# Mutations in a nanobody directed at a fungal Ecp2 domain protein

The starting design was a 113-residue nanobody (VHH) modelled against an Ecp2 effector protein domain-containing protein from Sordariomycetes. All structures were predicted, and all binding outcomes were computed from their interfaces rather than measured.

Target sequence: MYFAATIALFLGAASSALALPTPNVSTVAAAAAKVLVKVDLPAPNNWLTASRLYPSNVIAAYNAELAAYDAESWNAHILEKCQGFRDCTSTASYQGTNSGSTGGRYWFGEVYRGGPTTAADYERVPDASLGVTNSQMYTIKA

Starting nanobody: QVQLQESGGGLVQAGGSLRLSCAASGNKIYYKNMGWYRQAPGKEREFVAAIDSDGDAYYADSVKGRFTISRDNAKNTVYLQMNSLKPEDTAVYYCASYLPLYWGQGTQVTVSS

Structure prediction before any mutation:
């Protein structure tokens, strides 16, 4: 399901006498939905956000067990999180290895403010011990 | 290749203060940016604060003015001073480094009303 919809339903109108609010019900959701497009980054997909985004522009960060998602569904989850923040302008999703106290591999994702991004806002992480794979980066259009 | 150990959590009354510490060890190239994240029961982990290698600090809007992040590079330790605590600050707080690829086991902060 997507926000851009459309549809129907509901509003706080008084129903005095069935006067519904205007039909449409303006769909705040449609008006608020952002359109994000994928940033074109060359393979391999071992990209993380660079210093213009992290830490200065991070809004929120998320993680999950690998079994709960695949790369596509995790990326979709992070895009949905961006829709929940008015200031969100870009997202990052990827797999990585937490080599801190817990160990293990996880999905990671972040949502960012700071306006549209380009490839210059990302950097590769070639260190295999960090295990950054399946990077997908999305941005509002410039 | 990085160990992060949080400490300083506990139970505190609303309006109170706590100071969290995060000691880092292992490969120093991963200590450039460090931060704190938190996760309340049933919610996703959220950003709290970060500090870069120049010492510039960044905060989530919900904690600005109440929390202060700092670092001691000689000890490889990052601190989070939390003042004016509210029940909604109750969470497990995680120290993280290098764009949250590394985080520790967390320390519980509970703020009672």

Residues are numbered sequentially along each chain, not by an antibody scheme. In the binder's CDR3, Leu101 sat among target Leu48, Tyr94, Phe108, Leu130 and Val132, with binder Tyr98, Leu99 and Tyr102 making contacts nearby. CDR2 rested on the target's Pro55–Ser56 loop, and CDR1 Tyr30 hydrogen-bonded to target Asp127. Framework residues, including Tyr37, Glu44, Phe47 and Trp103, extended the interface. Each candidate was made from, and compared with, the best design so far, termed the working design.

## Leu99Val/Leu101Tyr

Leu99Val/Leu101Tyr was predicted to destabilize the complex severely. Both CDR3 leucines had touched target Leu48, and Leu99 had also reached target Thr49 and Tyr54. The candidate could not be placed reliably, leaving its contacts unknown, and neither mutation could be blamed alone.

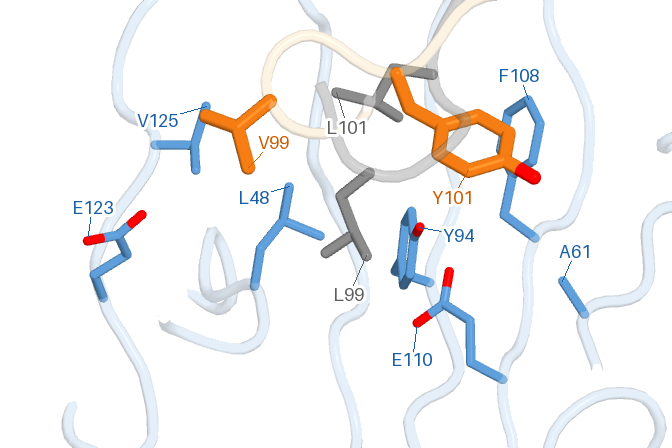
Leu99Val/Leu101Tyr near target Leu48, Tyr94 and Phe108, with old side chains gray, new ones orange and target residues blue. These views use one predicted model apiece and draw its polar contacts as dashes; the description keeps to bonds found in a majority of the models.

## Leu101Val

With Leu101Val, predicted affinity was much lower, and the binding orientation was again uncertain. Valine is shorter than leucine and branches next to the backbone, so it probably could not fill the hydrophobic pocket lined by target Leu48, Tyr94 and Phe108.

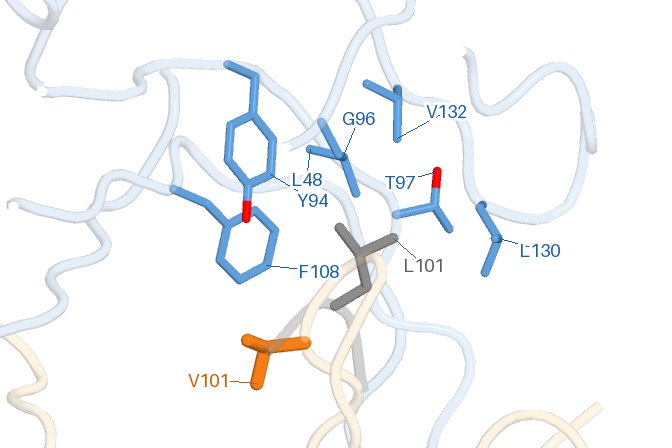
Leu101Val among target Leu48, Tyr94, Phe108, Leu130 and Val132.

## Tyr30Arg

Tyr30Arg in CDR1 lowered predicted affinity. Tyrosine had hydrogen-bonded to target Asp127 and leaned on target Leu130, whereas arginine found no lasting partner, despite a charge complementary to aspartate. Binder Tyr98 also left target Leu130 for Thr49 and Tyr54.

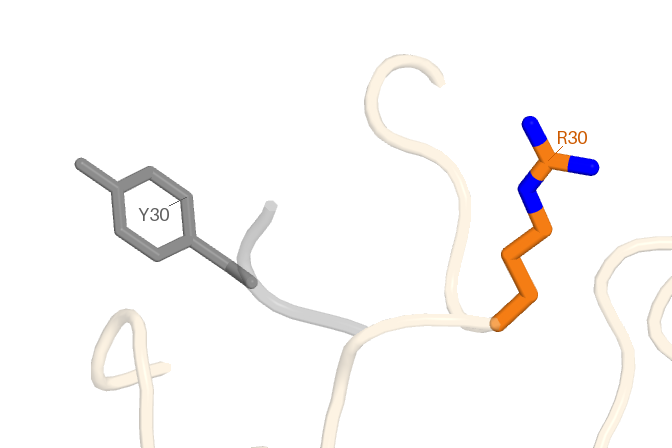
Tyr30Arg, with the earlier binder superimposed on the new pose.

## Tyr58Leu/Pro100Val

Predicted affinity fell sharply with Tyr58Leu/Pro100Val. CDR2 Tyr58 had covered target Pro55 and Ser56, while CDR3 Pro100 had only grazed target Tyr54, Tyr94, Phe108 and Glu110. No dependable arrangement emerged to show whether the lost ring or the altered loop mattered more.

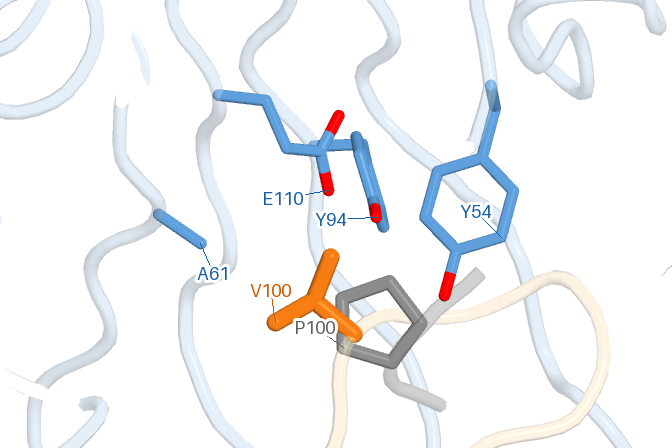
Pro100Val near target Tyr54, Ala61, Tyr94 and Glu110.

## Pro100Ala/Leu101Phe

Pro100Ala/Leu101Phe was predicted to stabilize the complex, and this candidate became the working design. Phe101 kept all of leucine's pocket contacts, reached target Gly96 and formed a main-chain hydrogen bond with target Ser99. Ala100 only brushed target Phe108. The larger ring may have filled the pocket better, and removing proline may have let the loop adjust, but the contributions were not separated. A hydrogen bond between binder Leu4 and target Ser101 was lost.

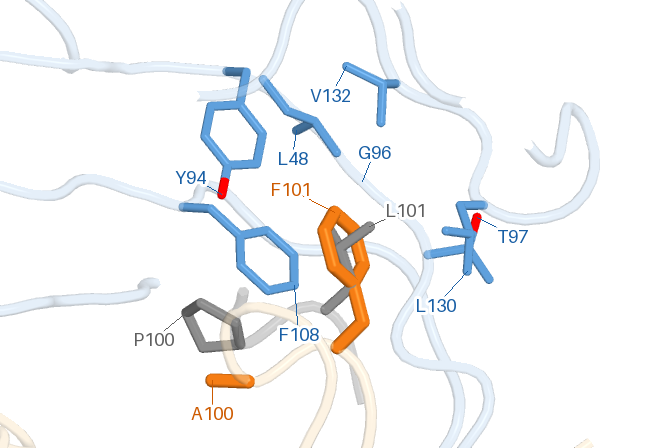
Pro100Ala/Leu101Phe with target Leu48, Tyr94, Gly96, Phe108 and Leu130.

## Asn33Val/Tyr98Leu

The Asn33Val/Tyr98Leu candidate had far lower predicted affinity. In the working design, CDR1 Asn33 lay against target Pro55, and CDR3 Tyr98 against target Leu130. Replacing both with aliphatic residues left no trustworthy pose, so the loss could not be traced to either.

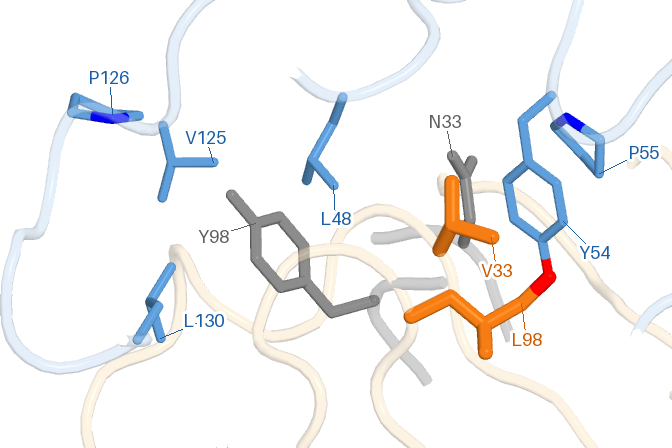
Asn33Val/Tyr98Leu with target Leu48, Tyr54, Pro55 and Leu130.

## Tyr30Ala

Tyr30Ala was predicted to destabilize the complex. It removed the packing and hydrogen bond with target Asp127, and alanine made no persistent contact. Together with the arginine result, this suggested that tyrosine's ring and hydroxyl suited this edge of the interface.

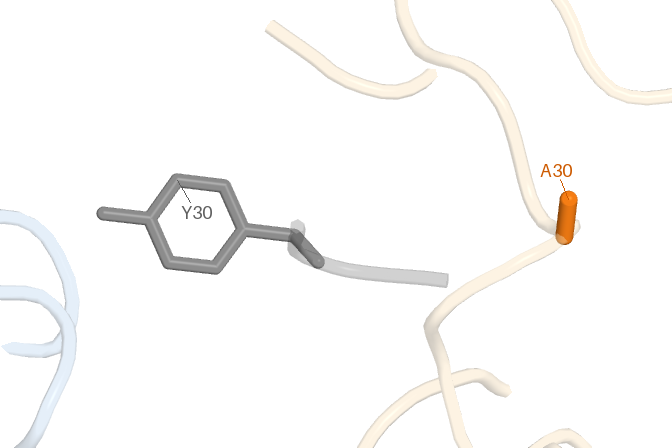
Tyr30Ala, with the earlier binder overlaid on the new pose.

## Tyr58His

Predicted affinity was lower with Tyr58His. Histidine still met target Pro55 and Ser56, although binder Tyr102 lost contact with target Gly100. Aromatic faces pack favorably against proline, and the smaller, more polar imidazole may have done so less well.

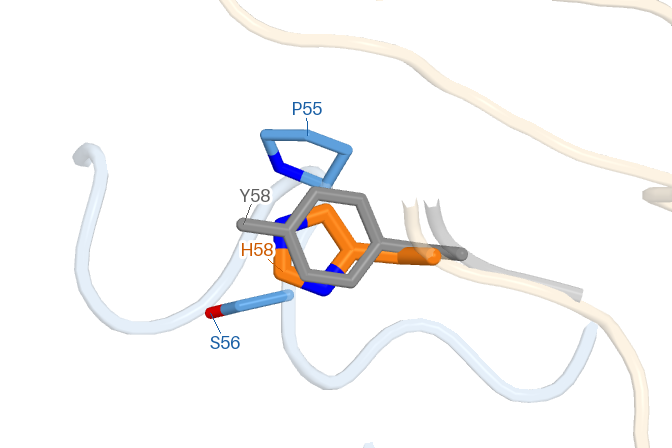
Tyr58His beside target Pro55 and Ser56.

## Leu99Pro

Leu99Pro reduced predicted affinity. Proline stayed on target Leu48 but exchanged target Tyr54 for Leu130, while binder Tyr98 made the opposite exchange and hydrogen-bonded to target Thr49. Proline's restricted backbone may have forced a less favorable arrangement of CDR3.

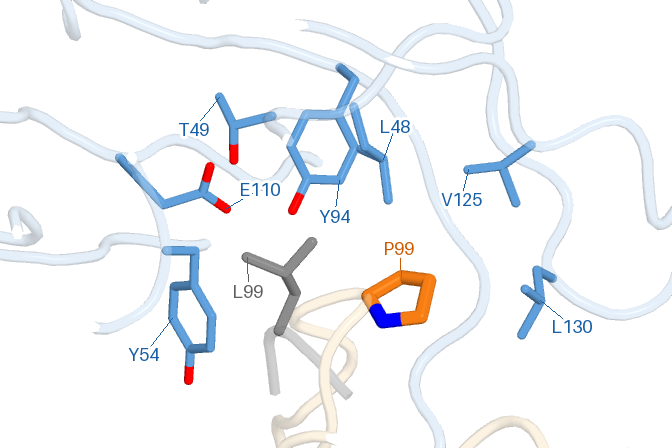
Leu99Pro with target Leu48, Thr49, Tyr54 and Leu130.

## Leu99Tyr

Leu99Tyr was predicted to destabilize the complex. Tyrosine preserved the packing against target Leu48 and Tyr54 and added hydrogen bonds to target Tyr54 and the Thr49 backbone. These contacts did not explain the loss, though accommodating a bulkier, more polar group may have cost more than the bonds returned.

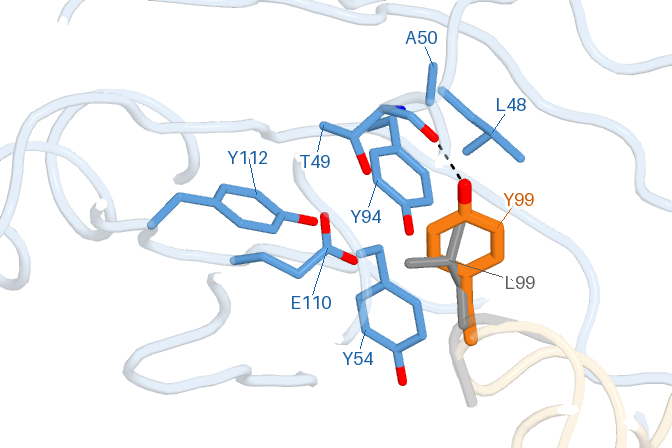
Leu99Tyr with target Leu48, Thr49, Tyr54 and Tyr112.

## Tyr98Arg/Phe101Tyr

Tyr98Arg/Phe101Tyr gave a much lower predicted affinity. Arg98 hydrogen-bonded to target Thr49 and Tyr112, but Tyr101 retained only target Phe108 from the pocket and lost the main-chain bond to target Ser99. The nanobody shifted, and a salt bridge from binder Asp61 to target Arg113 broke. The pocket may disfavor a hydroxyl, although Tyr101 was never examined alone.

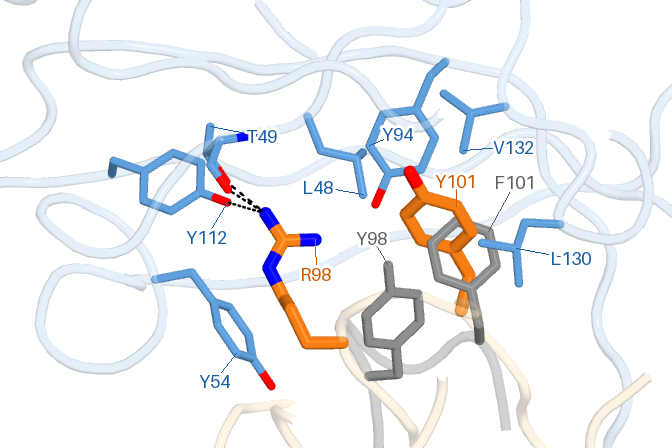
Tyr98Arg/Phe101Tyr with target Leu48, Thr49, Tyr94, Tyr112 and Leu130.

## Asn33Asp

Predicted affinity was higher with Asn33Asp, which was carried forward. Aspartate lay against target Pro55 just as asparagine had, and binder Tyr102 parted from target Gly100. The mutation added negative charge at nearly constant size, but no new contact accounted for the gain.

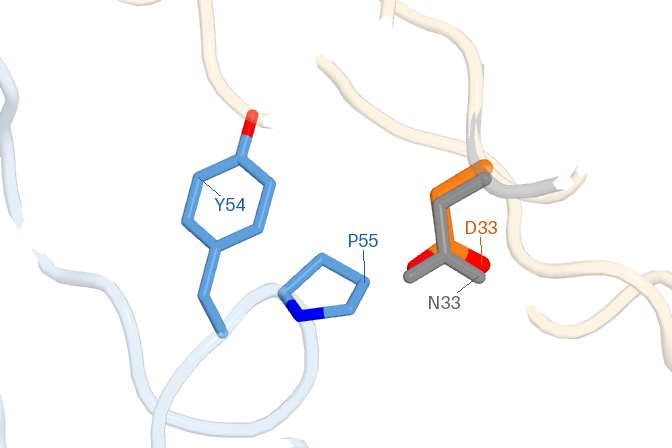
Asn33Asp beside target Tyr54 and Pro55.

## Asp52Asn

Asp52Asn in CDR2 was predicted to destabilize the complex. Both side chains made only glancing contact with target Pro55. With the contacts unchanged, loss of the negative charge was a possible cause, though no charged partner was evident.

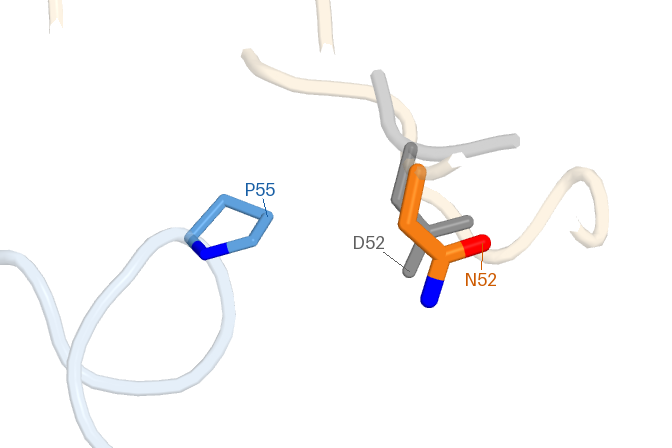
Asp52Asn near target Pro55.

## Asp52Glu

Asp52Glu raised predicted affinity and joined the working design. Glutamate kept the charge and, being one methylene longer, turned the marginal touch on target Pro55 into packing. Read alongside Asp52Asn, this suggested that both charge and reach mattered.

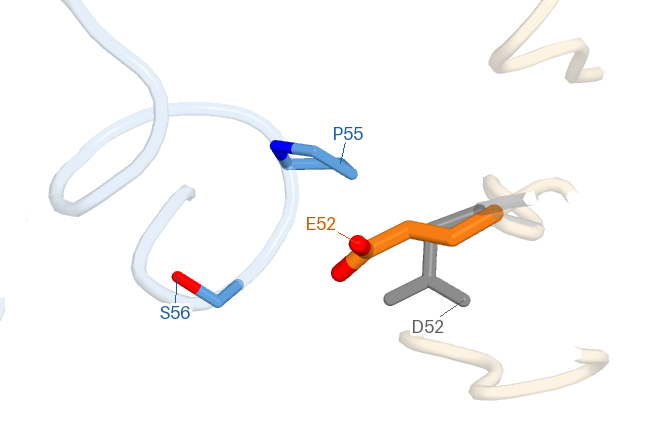
Asp52Glu near target Pro55 and Ser56.

## Tyr31Leu

Tyr31Leu in CDR1 was predicted to stabilize the complex and was retained. Neither side chain consistently touched the target, but binder Tyr98 gained contact with target Leu48. The benefit was probably indirect, perhaps arising from how CDR1 settled beside CDR3.

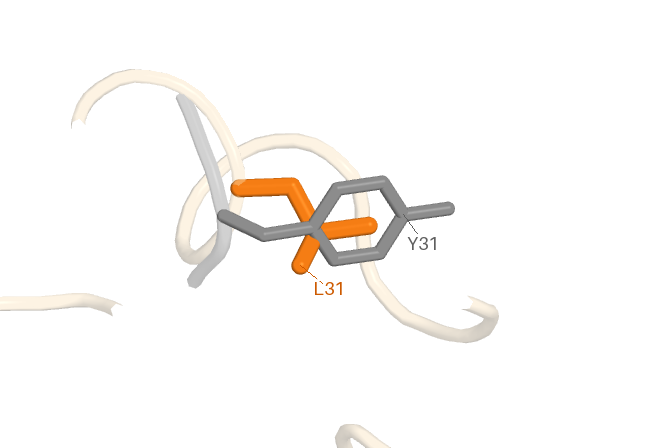
Tyr31Leu, with no target residue near enough to be shown.

## Leu99Val

On its own, Leu99Val lowered predicted affinity greatly. Valine kept target Tyr54 but no longer reached target Leu48. Farther away, binder Glu44, Arg45 and Glu46 lost interactions with target Tyr69, Asn63 and Tyr62, respectively. Since proline and tyrosine had also fared worse, the site appeared to favor leucine's particular length and shape.

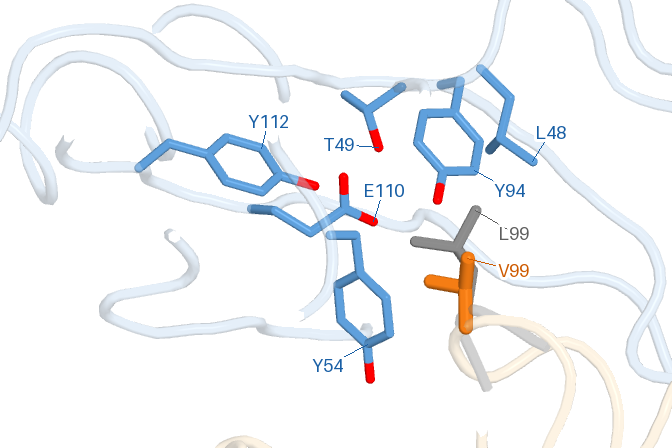
Leu99Val with target Leu48, Thr49, Tyr54 and Tyr94.

## Tyr58Trp

Tyr58Trp was predicted to destabilize the complex strongly. Tryptophan remained on target Pro55 and Ser56, while binder Glu44 traded its hydrogen bond to target Tyr69 for packing against target Tyr62. The local contacts did not explain so large a loss, but the bulkier ring may have altered how the framework sat.

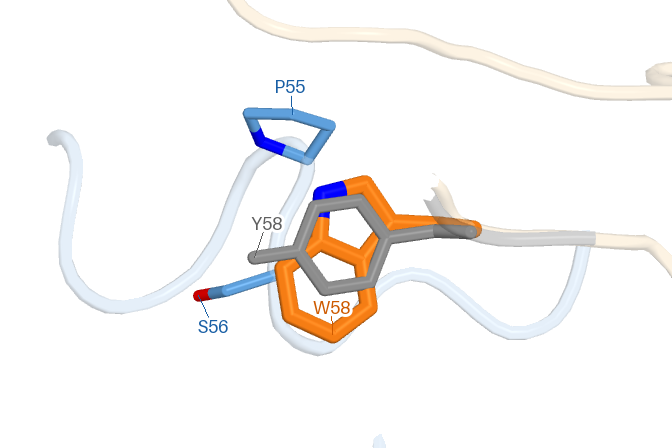
Tyr58Trp beside target Pro55 and Ser56.

## Ala100Lys

Predicted affinity was far lower with Ala100Lys. Alanine had scarcely met target Asn63 and Phe108, whereas lysine lay against target Tyr54, hydrogen-bonded to target Tyr94 and formed a salt bridge with target Glu110. However, binder Arg45 lost its main-chain bond to target Asn63, and binder Glu46 and Tyr98 left target Tyr62 and Leu48. Fitting a long, charged side chain here probably cost more than the new interactions supplied.

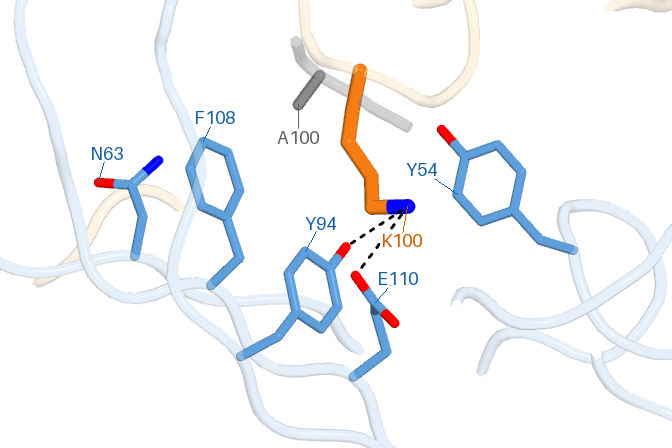
Ala100Lys among target Tyr54, Asn63, Tyr94, Phe108 and Glu110.

## Tyr31Leu/Asn33Asp/Asp52Glu/Pro100Ala/Leu101Phe

The best design overall combined these five mutations, and its predicted affinity was much higher than that of the starting nanobody. Its interface was modelled with confidence.

Final nanobody: QVQLQESGGGLVQAGGSLRLSCAASGNKIYLKDMGWYRQAPGKEREFVAAIESDGDAYYADSVKGRFTISRDNAKNTVYLQMNSLKPEDTAVYYCASYLAFYWGQGTQVTVSS

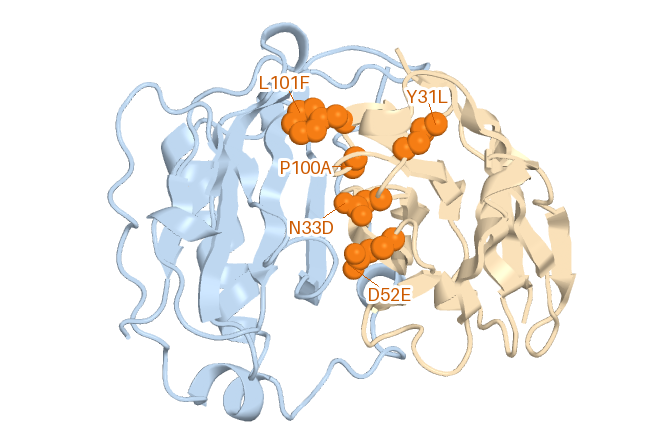
The final complex, with the target pale blue, the binder pale orange and the mutated side chains as orange spheres.

Against this target, the predictions favored a hydrophobic CDR3 anchor: phenylalanine at binder position 101, in the pocket around target Leu48, Tyr94 and Phe108, introduced together with a small alanine at 100. Binder Leu99 bridged target Leu48 and Tyr54, with binder Tyr98 alongside. Around target Pro55, the preferred binder residues were tyrosine at 58, aspartate at 33 and glutamate at 52. Tyrosine at 30 and leucine at 31 were also favored, although neither made steady contact in the final model.

The unmutated framework carried much of the remaining interface. Binder Arg45, Phe47 and Trp103 made main-chain hydrogen bonds with target Asn63, Ala61 and Ser101, respectively, while binder Tyr37, Glu44 and Asp61 added polar contacts.

The predictions disfavored shortening the binder's side chain at 101, replacing Leu99 or Tyr30, changing the ring at 58, neutralizing position 52 and placing lysine at 100. Both candidates carrying Tyr101 also fared poorly. New hydrogen bonds or salt bridges from side chains did not raise predicted affinity when established packing was lost.